The target is a PFL domain-containing protein from Streptomyces, and the chain shown may be only one domain of it: MNSRAAEGIPVDVETMRRTIDRALVLRSKPLVRTELEELEGLLRGHIEVILPDAVQRTERLWRGSREWYLDRSTLGTVANNVRLGLGDEPMGNYVHVTRLARDCGWLLSRHAERASS
The starting binder is a nanobody (VHH) of 118 residues: EVQLVESGGGLVQAGGSLRLSCAASGSTSSIIYRRWYRQAPGKQRELVASIGYSGITNYVDSVKGRFTISRDNAENTLYLQMNSLKPEDTAVYYCWDLSYSGGFKSYWGQGTQVTVSS

Backbone model:
Amino acid sequence: MNSRAAEGIPVDVETMRRTIDRALVLRSKPLVRTELEELEGLLRGHIEVILPDAVQRTERLWRGSREWYLDRSTLGTVANNVRLGLGDEPMGNYVHVTRLARDCGWLLSRHAERASS
Amino acid sequence: EVQLVESGGGLVQAGGSLRLSCAASGSTSSIIYRRWYRQAPGKQRELVASIGYSGITNYVDSVKGRFTISRDNAENTLYLQMNSLKPEDTAVYYCWDLSYSGGFKSYWGQGTQVTVSS
């Protein structure tokens, strides 16, 4: 498990992993709004730590490559999702929080790959 | 298009304080992330502090507890309050904005010099 960035704001991978795991088990639990609010806030914070760096690293890829297009497309989706909030519907809120968790997981996986290369 | 202008730098004694400002103008509604960077002579530019779309702040370890990033969205202005300054904080400080509207664009200010004397 990769646990730190080479420079800049430290990425606390273990804490972010715990938040992701909490969100991913929500489907096996009753949906509680206060927990959804907490997880949404934590996941947004985690994404906001990683996303700007991920965008900057993608600019170093060969422009027009398959990896460049895919990463920029995914990062755009992450940016759109992180700007959304909770609504009135519990299932919609569950879907939103779960999506943020998967986005954060993807960002962490890309962060680990680039840090080790 | 976004233009960024930093101000508030200067010469200060160790232990002193400075407040940097970064005024944003232009198409500012698309700004989603804002950061302060710094570059000391002979070193690479390094991140100092970040404020996200939701207002969540993050800091590098060397400035935690001493520096505070904040913003005024009505004035499109980013701030860095720097307390307990050390000679090691001497650098040109840059603000950086990331915009997203169908695509990402980043913008840099020209920088403002901070010099901390011992």
């Amino acid at each position: 498990m990769n646990s730190r960035a080479a420079e800049g704001i430290p990425v606390d991978v273990e804490t972010m992993r715990r938040t992701i795991d909490r969100a991913l088990v929500l489907r096996s639990k009753p949906l509680v709004r206060t927990e959804l609010e907490e997880l949404e806030g934590l996941l947004r914070g985690h994404i906001e730590v990683i996303l700007p760096d991920a965008v900057q690293r993608t600019e170093r890829l060969w422009r027009g490559s398959r990896e460049w297009y895919l990463d920029r497309s995914t990062l755009g989706t992450v940016a759109n999702n992180v700007r959304l909030g909770l609504g009135d519907e519990p299932m919609g809120n569950y879907v939103h929080v779960t999506r943020l968790a998967r986005d954060c997981g993807w960002l962490l996986s890309r962060h680990a790959e680039r840090a080790s290369s | 298009e976004v233009q960024l202008v930093e101000s508030g730098g200067g010469l200060v004694q160790a232990g002193g304080s400075l407040r940097l400002s970064c005024a944003a103008s232009g198409s500012t509604s698309s700004i989603i992330y804002r950061r302060w960077y710094r570059q000391a002579p002979g070193k690479q530019r390094e991140l100092v502090a970040s404020i996200g779309y939701s207002g969540i702040t993050n800091y590098v370890d060397s400035v935690k507890g001493r520096f505070t990033i904040s913003r005024d969205n009505a004035e499109n202005t980013l701030y860095l309050q720097m307390n307990s300054l050390k000679p090691e904080d001497t650098a040109v400080y840059y603000c950086w904005d990331l915009s997203y509207s169908g695509g990402f664009k980043s913008y840099w200010g020209q920088g403002t010099q901070v010099t901390v004397s011992s």

Both chains were numbered sequentially from their first residue, so the binder numbers do not follow an antibody scheme. Every structure and every verdict on binding below was computed, not measured.

The site lay mostly on target helices, and it is easiest to picture as three zones. Target R44, G45 and E48 formed a polar edge, met by the binder's CDR2. Target P52, V55, L75, G76 and A79 formed a mostly nonpolar patch, covered by W96, L98, Y100 and F104 of CDR3. Between them, R35 of CDR1 paired its charge with target D53. A target loop, E7 to P10, touched the binder's L47, N58 and V60. The starting design served as the first reference.

The first mutant was S50->F + G52->H + W96->T. In the reference, S50 (CDR2) grazed target I9, G52 (CDR2) grazed E48, and W96 (CDR3) lay against P52 and Q56. The mutant was thought to be far less able to bind the target, so the reference stood. The model could not settle on a reliable placement, so there were no new contacts to read and no way to say which change did the harm.

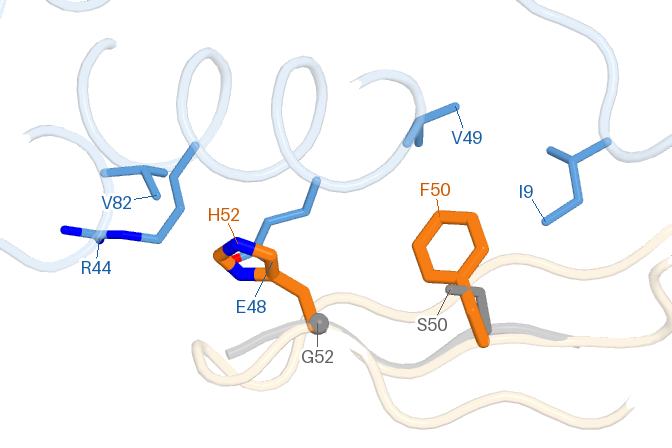
S50->F and G52->H laid onto the earlier design's pose, with the old side chains gray, the new ones orange and target residues, including I9, E48 and V49, blue. Each close-up shows one of several predicted models, with close polar atoms joined by dashes; some don't hold up in repeat predictions, and the text doesn't count them.

Next came I56->V + Y59->S, both in CDR2. I56 had rested on target G45, and Y59 had only brushed I9. By the model's reckoning, this mutant was about as good a binder as the reference, which was kept. V56 now made slight contact with E48, S59 still brushed I9, and L47 gained contact with G8. Valine is only a little smaller than isoleucine and just as nonpolar, which may be why so little changed.

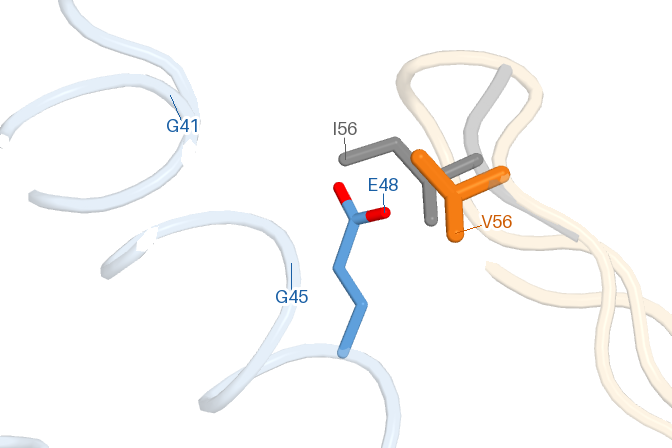
Close-up of I56->V, with target G41, G45 and E48.

The next mutant was Y53->H + Y59->H + Y100->W. Y53 (CDR2) had leaned on target R83, Y59 had brushed I9, and Y100 (CDR3) had covered G76 and A79. The mutant was predicted to be likely on par with the reference, which stayed in place. H53 moved to a slight touch on E48, and H59 held no lasting contact. W100 covered G76, A79 and N80, with a hydrogen bond to N80. One aromatic side chain replaced another at 100, which probably kept that patch covered.

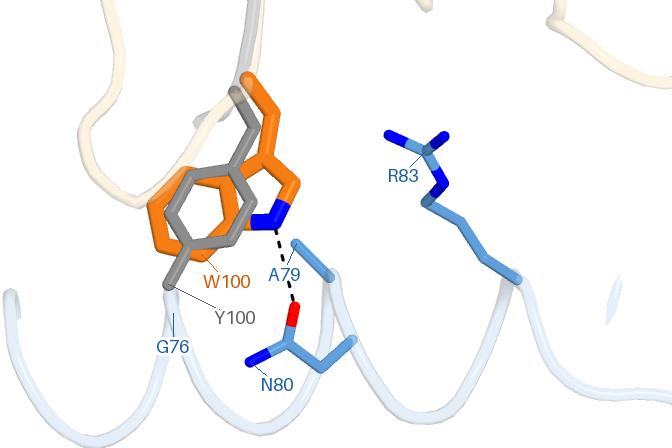
Close-up of Y100->W, with target G76, A79, N80 and R83.

S29->D + Y53->S followed. S29 (CDR1) had no lasting contact with the target, while Y53 leaned on target R83. As a variant of the reference, this mutant was predicted to be a stronger binder, and it became the new reference. D29 still touched nothing lastingly, and S53 only grazed E48. Elsewhere, Y100 reached N80 and F104 reached R72, while S54 let go of R44. The contacts at the changed positions do not explain the gain, and the two changes were not separated.

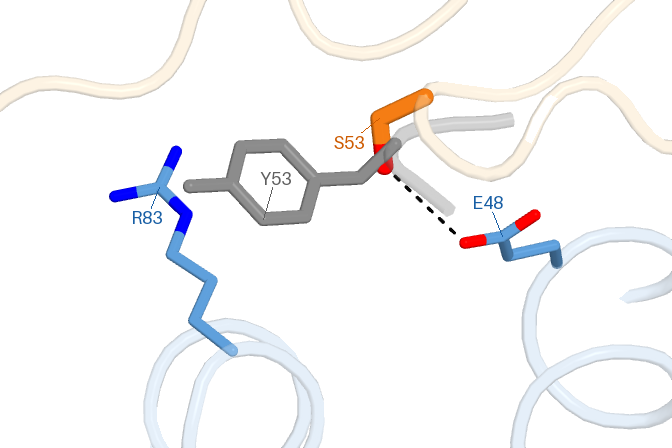
Close-up of Y53->S, with target E48 and R83.

L98->W + Y100->E changed two CDR3 positions. L98 had sat against target V55. Y100 had covered G76, A79, N80 and R83, and its backbone hydrogen-bonded to R83. The mutant was thought to be far less able to bind the target, and the reference was retained. No trustworthy placement came out of the model. A plausible reason is that glutamate put a charge where an aromatic ring had covered partly nonpolar ground, but the tryptophan may have contributed.

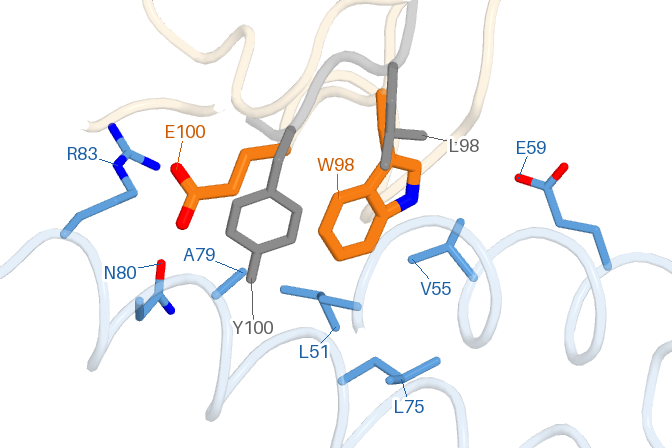
Close-up of L98->W and Y100->E, with target residues including V55, A79, N80 and R83.

Then three CDR2 changes were made together: S54->R + I56->P + Y59->N. S54 had hydrogen-bonded to target E48, I56 had rested on G45, and Y59 had grazed I9 and P10. By the model's reckoning, the mutant was a weaker binder than the reference, which did not change. P56 still met G45 and N59 still grazed I9, but R54 sat near R44. Two positive charges side by side probably repelled each other, though the other changes cannot be cleared.

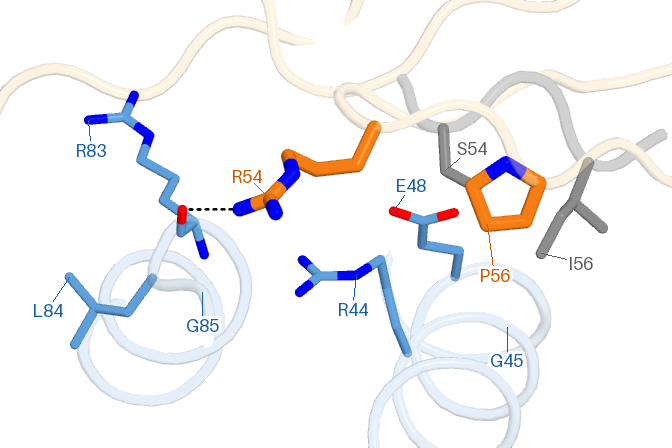
Close-up of S54->R and I56->P, with target residues including R44, G45 and E48.

The next mutant was R35->F + S106->P. R35 (CDR1) had lain against target P52 and formed a salt bridge with D53, while S106 (CDR3) had hydrogen-bonded to E59. The prediction was a likely far poorer binder than the reference, so the mutant was dropped. Again the model gave no dependable placement. Phenylalanine cannot pair with the charge on D53, which is one likely reason, although the proline was never tested apart from it.

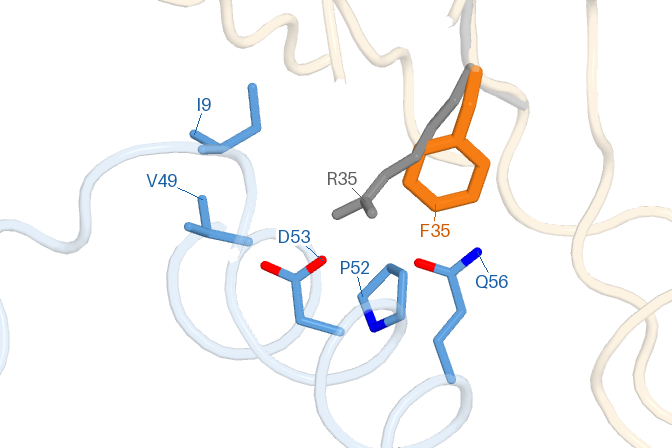
R35->F laid onto the earlier design's pose, with target residues including V49, P52 and D53.

S30->G + Y33->A changed two CDR1 positions. S30 had only grazed target R83, whereas Y33 had lain against E48, L51 and P52. As a variant of the reference, this mutant was predicted to be a stronger binder, and it was carried forward as the new reference. G30 still grazed R83, and A33 kept only a slight touch on P52. I32 now met L51, and S54 regained R44 and added a backbone hydrogen bond to E48. Perhaps the smaller residue at 33 left room for these neighbors.

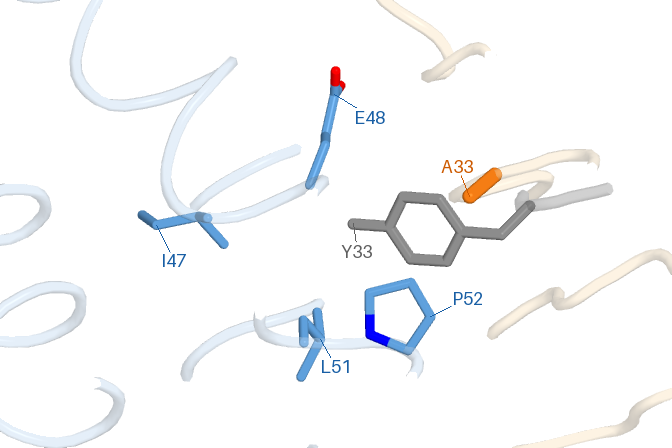
Close-up of Y33->A, with target I47, E48, L51 and P52.

I56->L + Y100->S came next. I56 by now only grazed target G41, G45 and E48, while Y100 covered G76, A79 and N80, with its backbone hydrogen-bonded to R83. The mutant was thought to be less able to bind the target, and the reference held. L56 grazed G45 and V49, and S100 kept only faint touches on A79, N80 and R83. I32 picked up A79 and R83, but S54 lost R44. Serine has no ring to cover the patch, a likely cause, though leucine at 56 may share the blame.

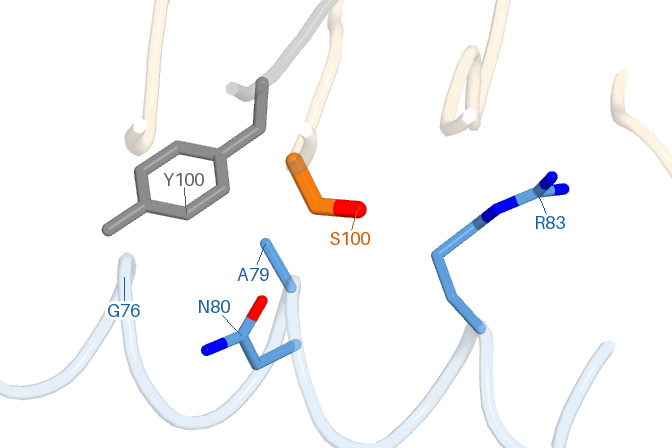
Close-up of Y100->S, with target G76, A79, N80 and R83.

N58->G + S106->T followed. N58 (CDR2) had rested on target I9, and S106 had no lasting contact in this reference. By the model's reckoning, the mutant was about as good a binder as the reference, which was left as it was. G58 merely grazed I9, and T106 grazed E59. R35 exchanged its hydrogen bond to the backbone of V49 for one to Q56, and I56 regained G45, while I32 lost L51. Contact at 58 was probably never worth much in this model.

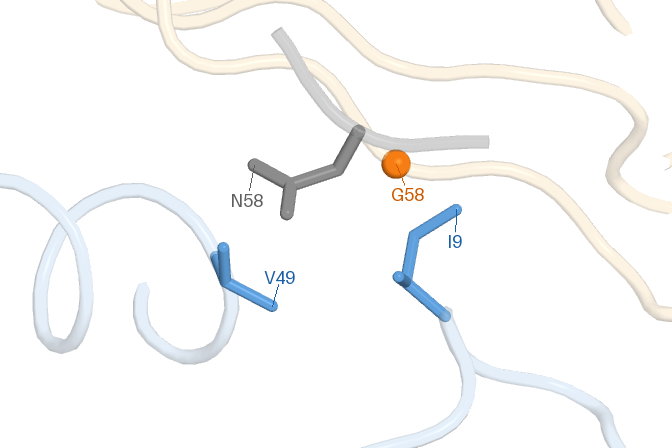
Close-up of N58->G, with target I9 and V49.

R34->M + I56->S + N58->G was next. R34 (CDR1) had no lasting target contact, I56 grazed G41, G45 and E48, and N58 rested on I9. The prediction was a likely better binder than the reference, and all three changes were carried forward. M34 still touched nothing lastingly, S56 settled against G45, and G58 only grazed I9. A small polar side chain may suit the polar edge near 56, but the three changes came together and the contacts explain little of the gain.

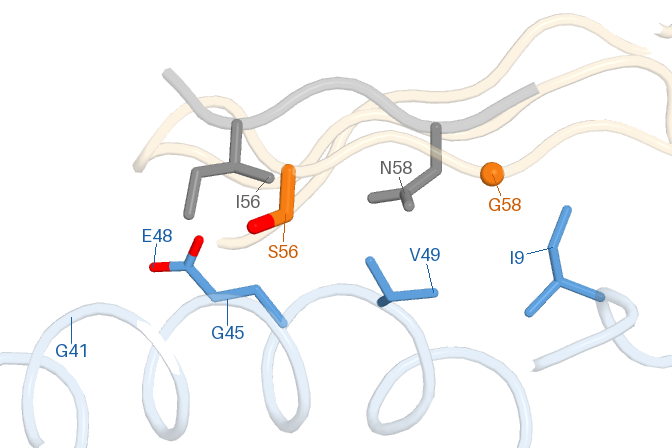
Close-up of I56->S and N58->G, with target residues including I9, G45 and E48.

Three CDR3 changes came next: L98->G + Y100->L + F104->W. L98 had lain against target P52 and V55. Y100 had covered G76 and A79, with its backbone bonded to R83. F104 had spanned V55, R72, L75, G76 and A79. As a variant of the reference, this mutant was predicted to be a far weaker binder, and it was set aside. G98 lost its contact, L100 kept only A79, and W104 kept only V55 and R72. The loss of nonpolar cover is the likely reason, shared among the three.

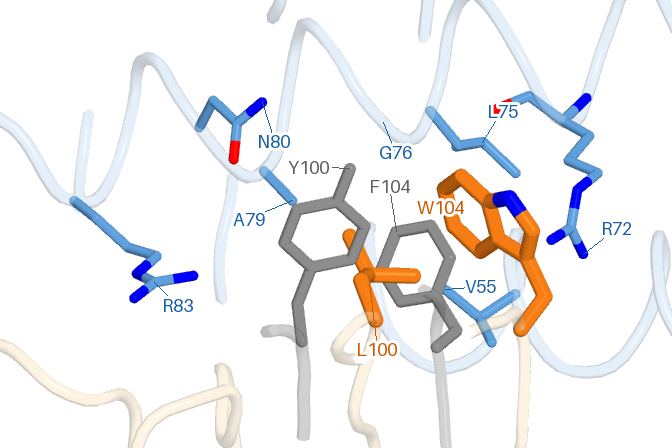
Close-up of Y100->L and F104->W, with target residues including V55, L75, G76 and A79.

G52->N + S53->D + G55->A reworked CDR2. G52 and G55 had each grazed target E48, while S53 had hydrogen-bonded to E48 through both its side chain and its backbone. The mutant was thought to be far less able to bind the target, and the reference remained. N52 did gain contact with E48 and a hydrogen bond to its backbone, but D53 now sat near E48, and R35 lost P52 and its bond to the backbone of V49. Repulsion between two negative charges is a likely contributor.

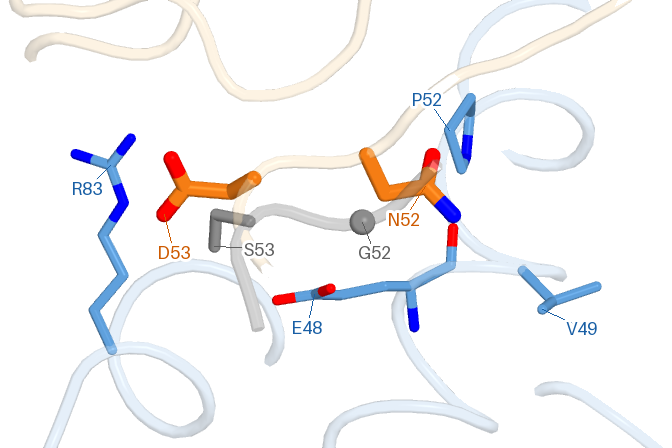
Close-up of G52->N and S53->D, with target E48, V49, P52 and R83.

G52->Q + G55->L returned to the same two glycines, each of which had grazed target E48. By the model's reckoning, the mutant was a far weaker binder than the reference, which was kept. Q52 lay against E48 and V49, yet L55 had no lasting contact. S53 lost its backbone bond to E48, S56 lost G45, and R35 lost its bond to the backbone of V49. Larger side chains in place of glycine may have disturbed the neighboring contacts.

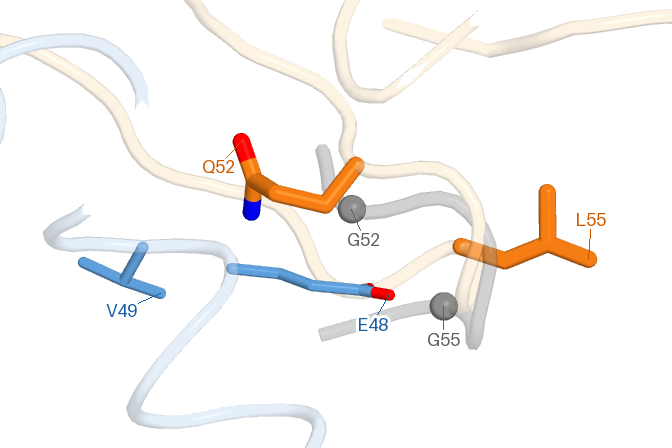
Close-up of G52->Q and G55->L, with target E48 and V49.

S56->L + F104->H came next. S56 had rested on target G45, and F104 had spanned V55, R72, L75, G76 and A79. The prediction was a likely far poorer binder than the reference, which stood. L56 still met G45, but H104 no longer reached G76 or A79, and Y100 lost its backbone bond to R83. Histidine is smaller and more polar than phenylalanine, so it probably suited this nonpolar patch less well, though leucine at 56 was not ruled out.

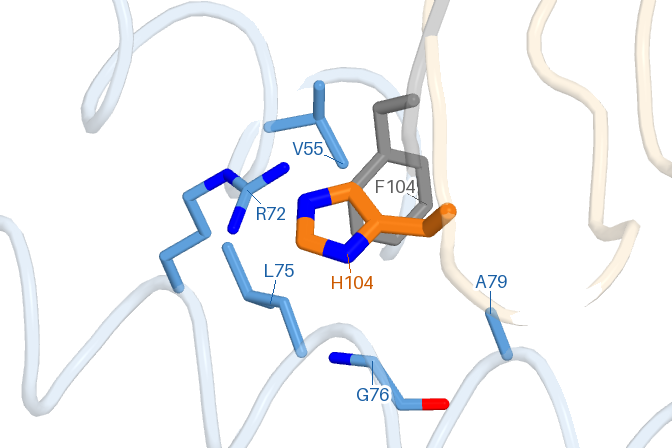
Close-up of F104->H, with target V55, R72, L75, G76 and A79.

D29->A + A33->I changed CDR1. D29 had no lasting target contact, and A33 only grazed E48 and P52. As a variant of the reference, this mutant was predicted to be a far weaker binder, and the reference did not move. I33 lay against E48, L51 and P52, so it touched more than alanine had. Even so, R35 lost its salt bridge with D53, S53 lost its backbone bond to E48, and I32 lost L51. The lost charge pairing is a likely reason.

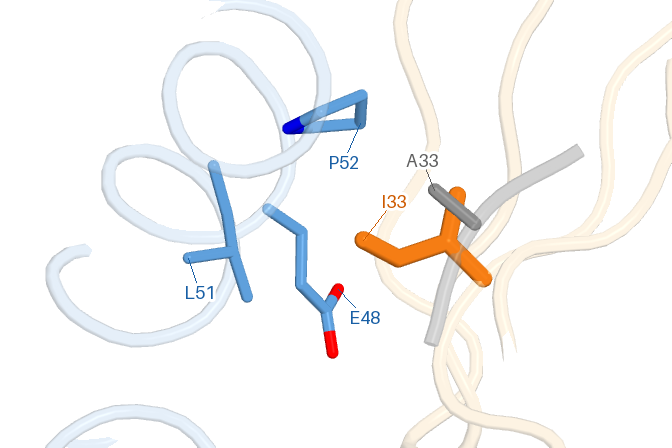
Close-up of A33->I, with target E48, L51 and P52.

G58->A + S106->T followed. G58 had grazed target I9, and S106 had no lasting contact. The mutant was thought to be about as able to bind the target as the reference, which was retained. A58 rested on I9, T106 still held nothing, and L98 gained L51. Alanine adds very little bulk to glycine, which fits the small effect.

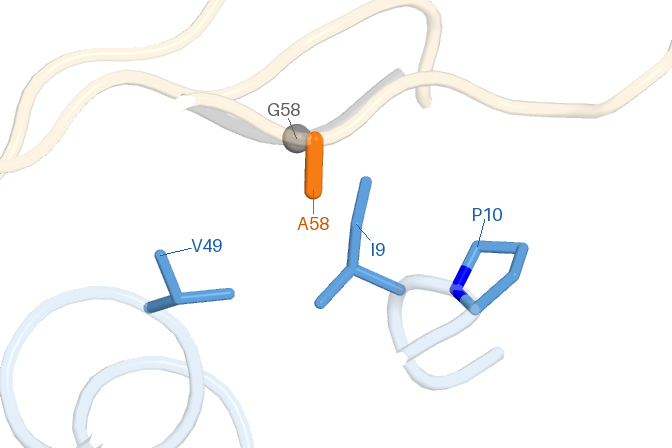
Close-up of G58->A, with target I9, P10 and V49.

A33->S + S56->I was then tried. A33 had grazed target E48 and P52, and S56 had rested on G45. By the model's reckoning, the mutant was a weaker binder than the reference, which was not replaced. S33 hydrogen-bonded to the backbone of E48 and met P52, and I56 met G45 and V49. But Y100 lost its backbone bond to R83, and F104 lost R72 and G76. The weaker CDR3 cover probably outweighed the local gains, though how these changes caused it is unclear.

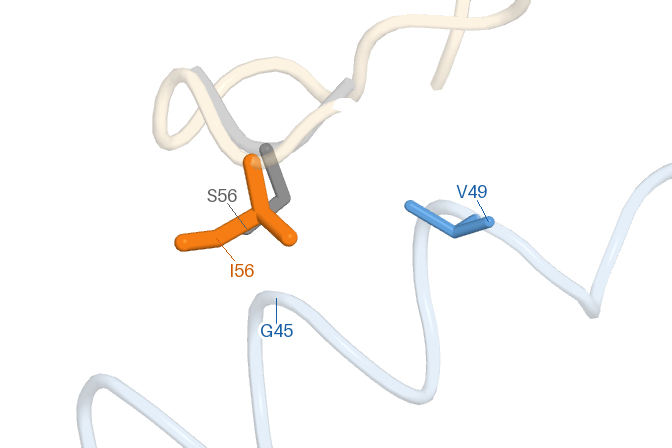
Close-up of S56->I, with target G45 and V49.

The best design overall was therefore the R34->M + I56->S + N58->G mutant, which also carried S29->D, Y53->S, S30->G and Y33->A. It was predicted to be a far stronger binder than the starting design: EVQLVESGGGLVQAGGSLRLSCAASGSTDGIIAMRWYRQAPGKQRELVASIGSSGSTGYVDSVKGRFTISRDNAENTLYLQMNSLKPEDTAVYYCWDLSYSGGFKSYWGQGTQVTVSS

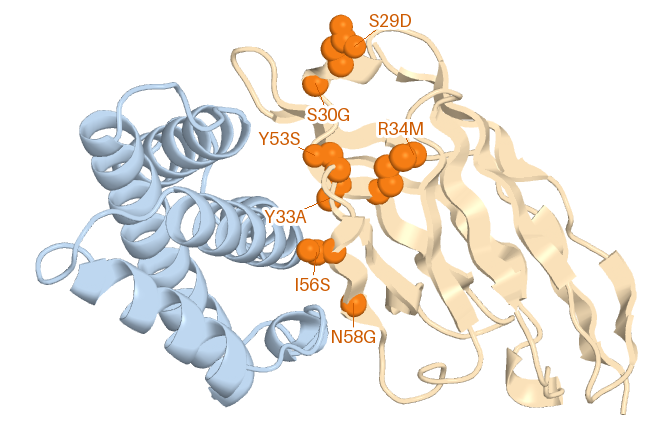
The whole final complex, with the target pale blue, the binder pale orange and the side chains that differ from the start shown as orange spheres.

What does this target want from a binder? The predictions favor nonpolar, largely aromatic cover from CDR3 over target P52, V55, L75, G76 and A79. Y100 tolerated tryptophan, but mutants with glutamate, serine or leucine there all fell behind. F104 looked best left as phenylalanine, since the tryptophan and histidine mutants both lost badly. W96 and L98 also looked worth keeping, though their replacements were always tested in company.

In CDR1, the predictions favor a positive charge at 35 to pair with target D53, and alanine at 33, where both isoleucine and serine appeared in weaker mutants. In CDR2, they favor small, uncharged polar residues at 53 and 54, facing target E48 and R44. Arginine at 54 and aspartate at 53 each brought like charges together in mutants that lost. Serine looked best at 56, and glycine at 52 and 55. Position 58 was forgiving, with asparagine, glycine and alanine all serviceable.

Two cautions remain. More contact at a changed position did not reliably mean a better prediction, as isoleucine at 33 showed. And most changes were tested in groups, so these lessons are leanings to test one change at a time.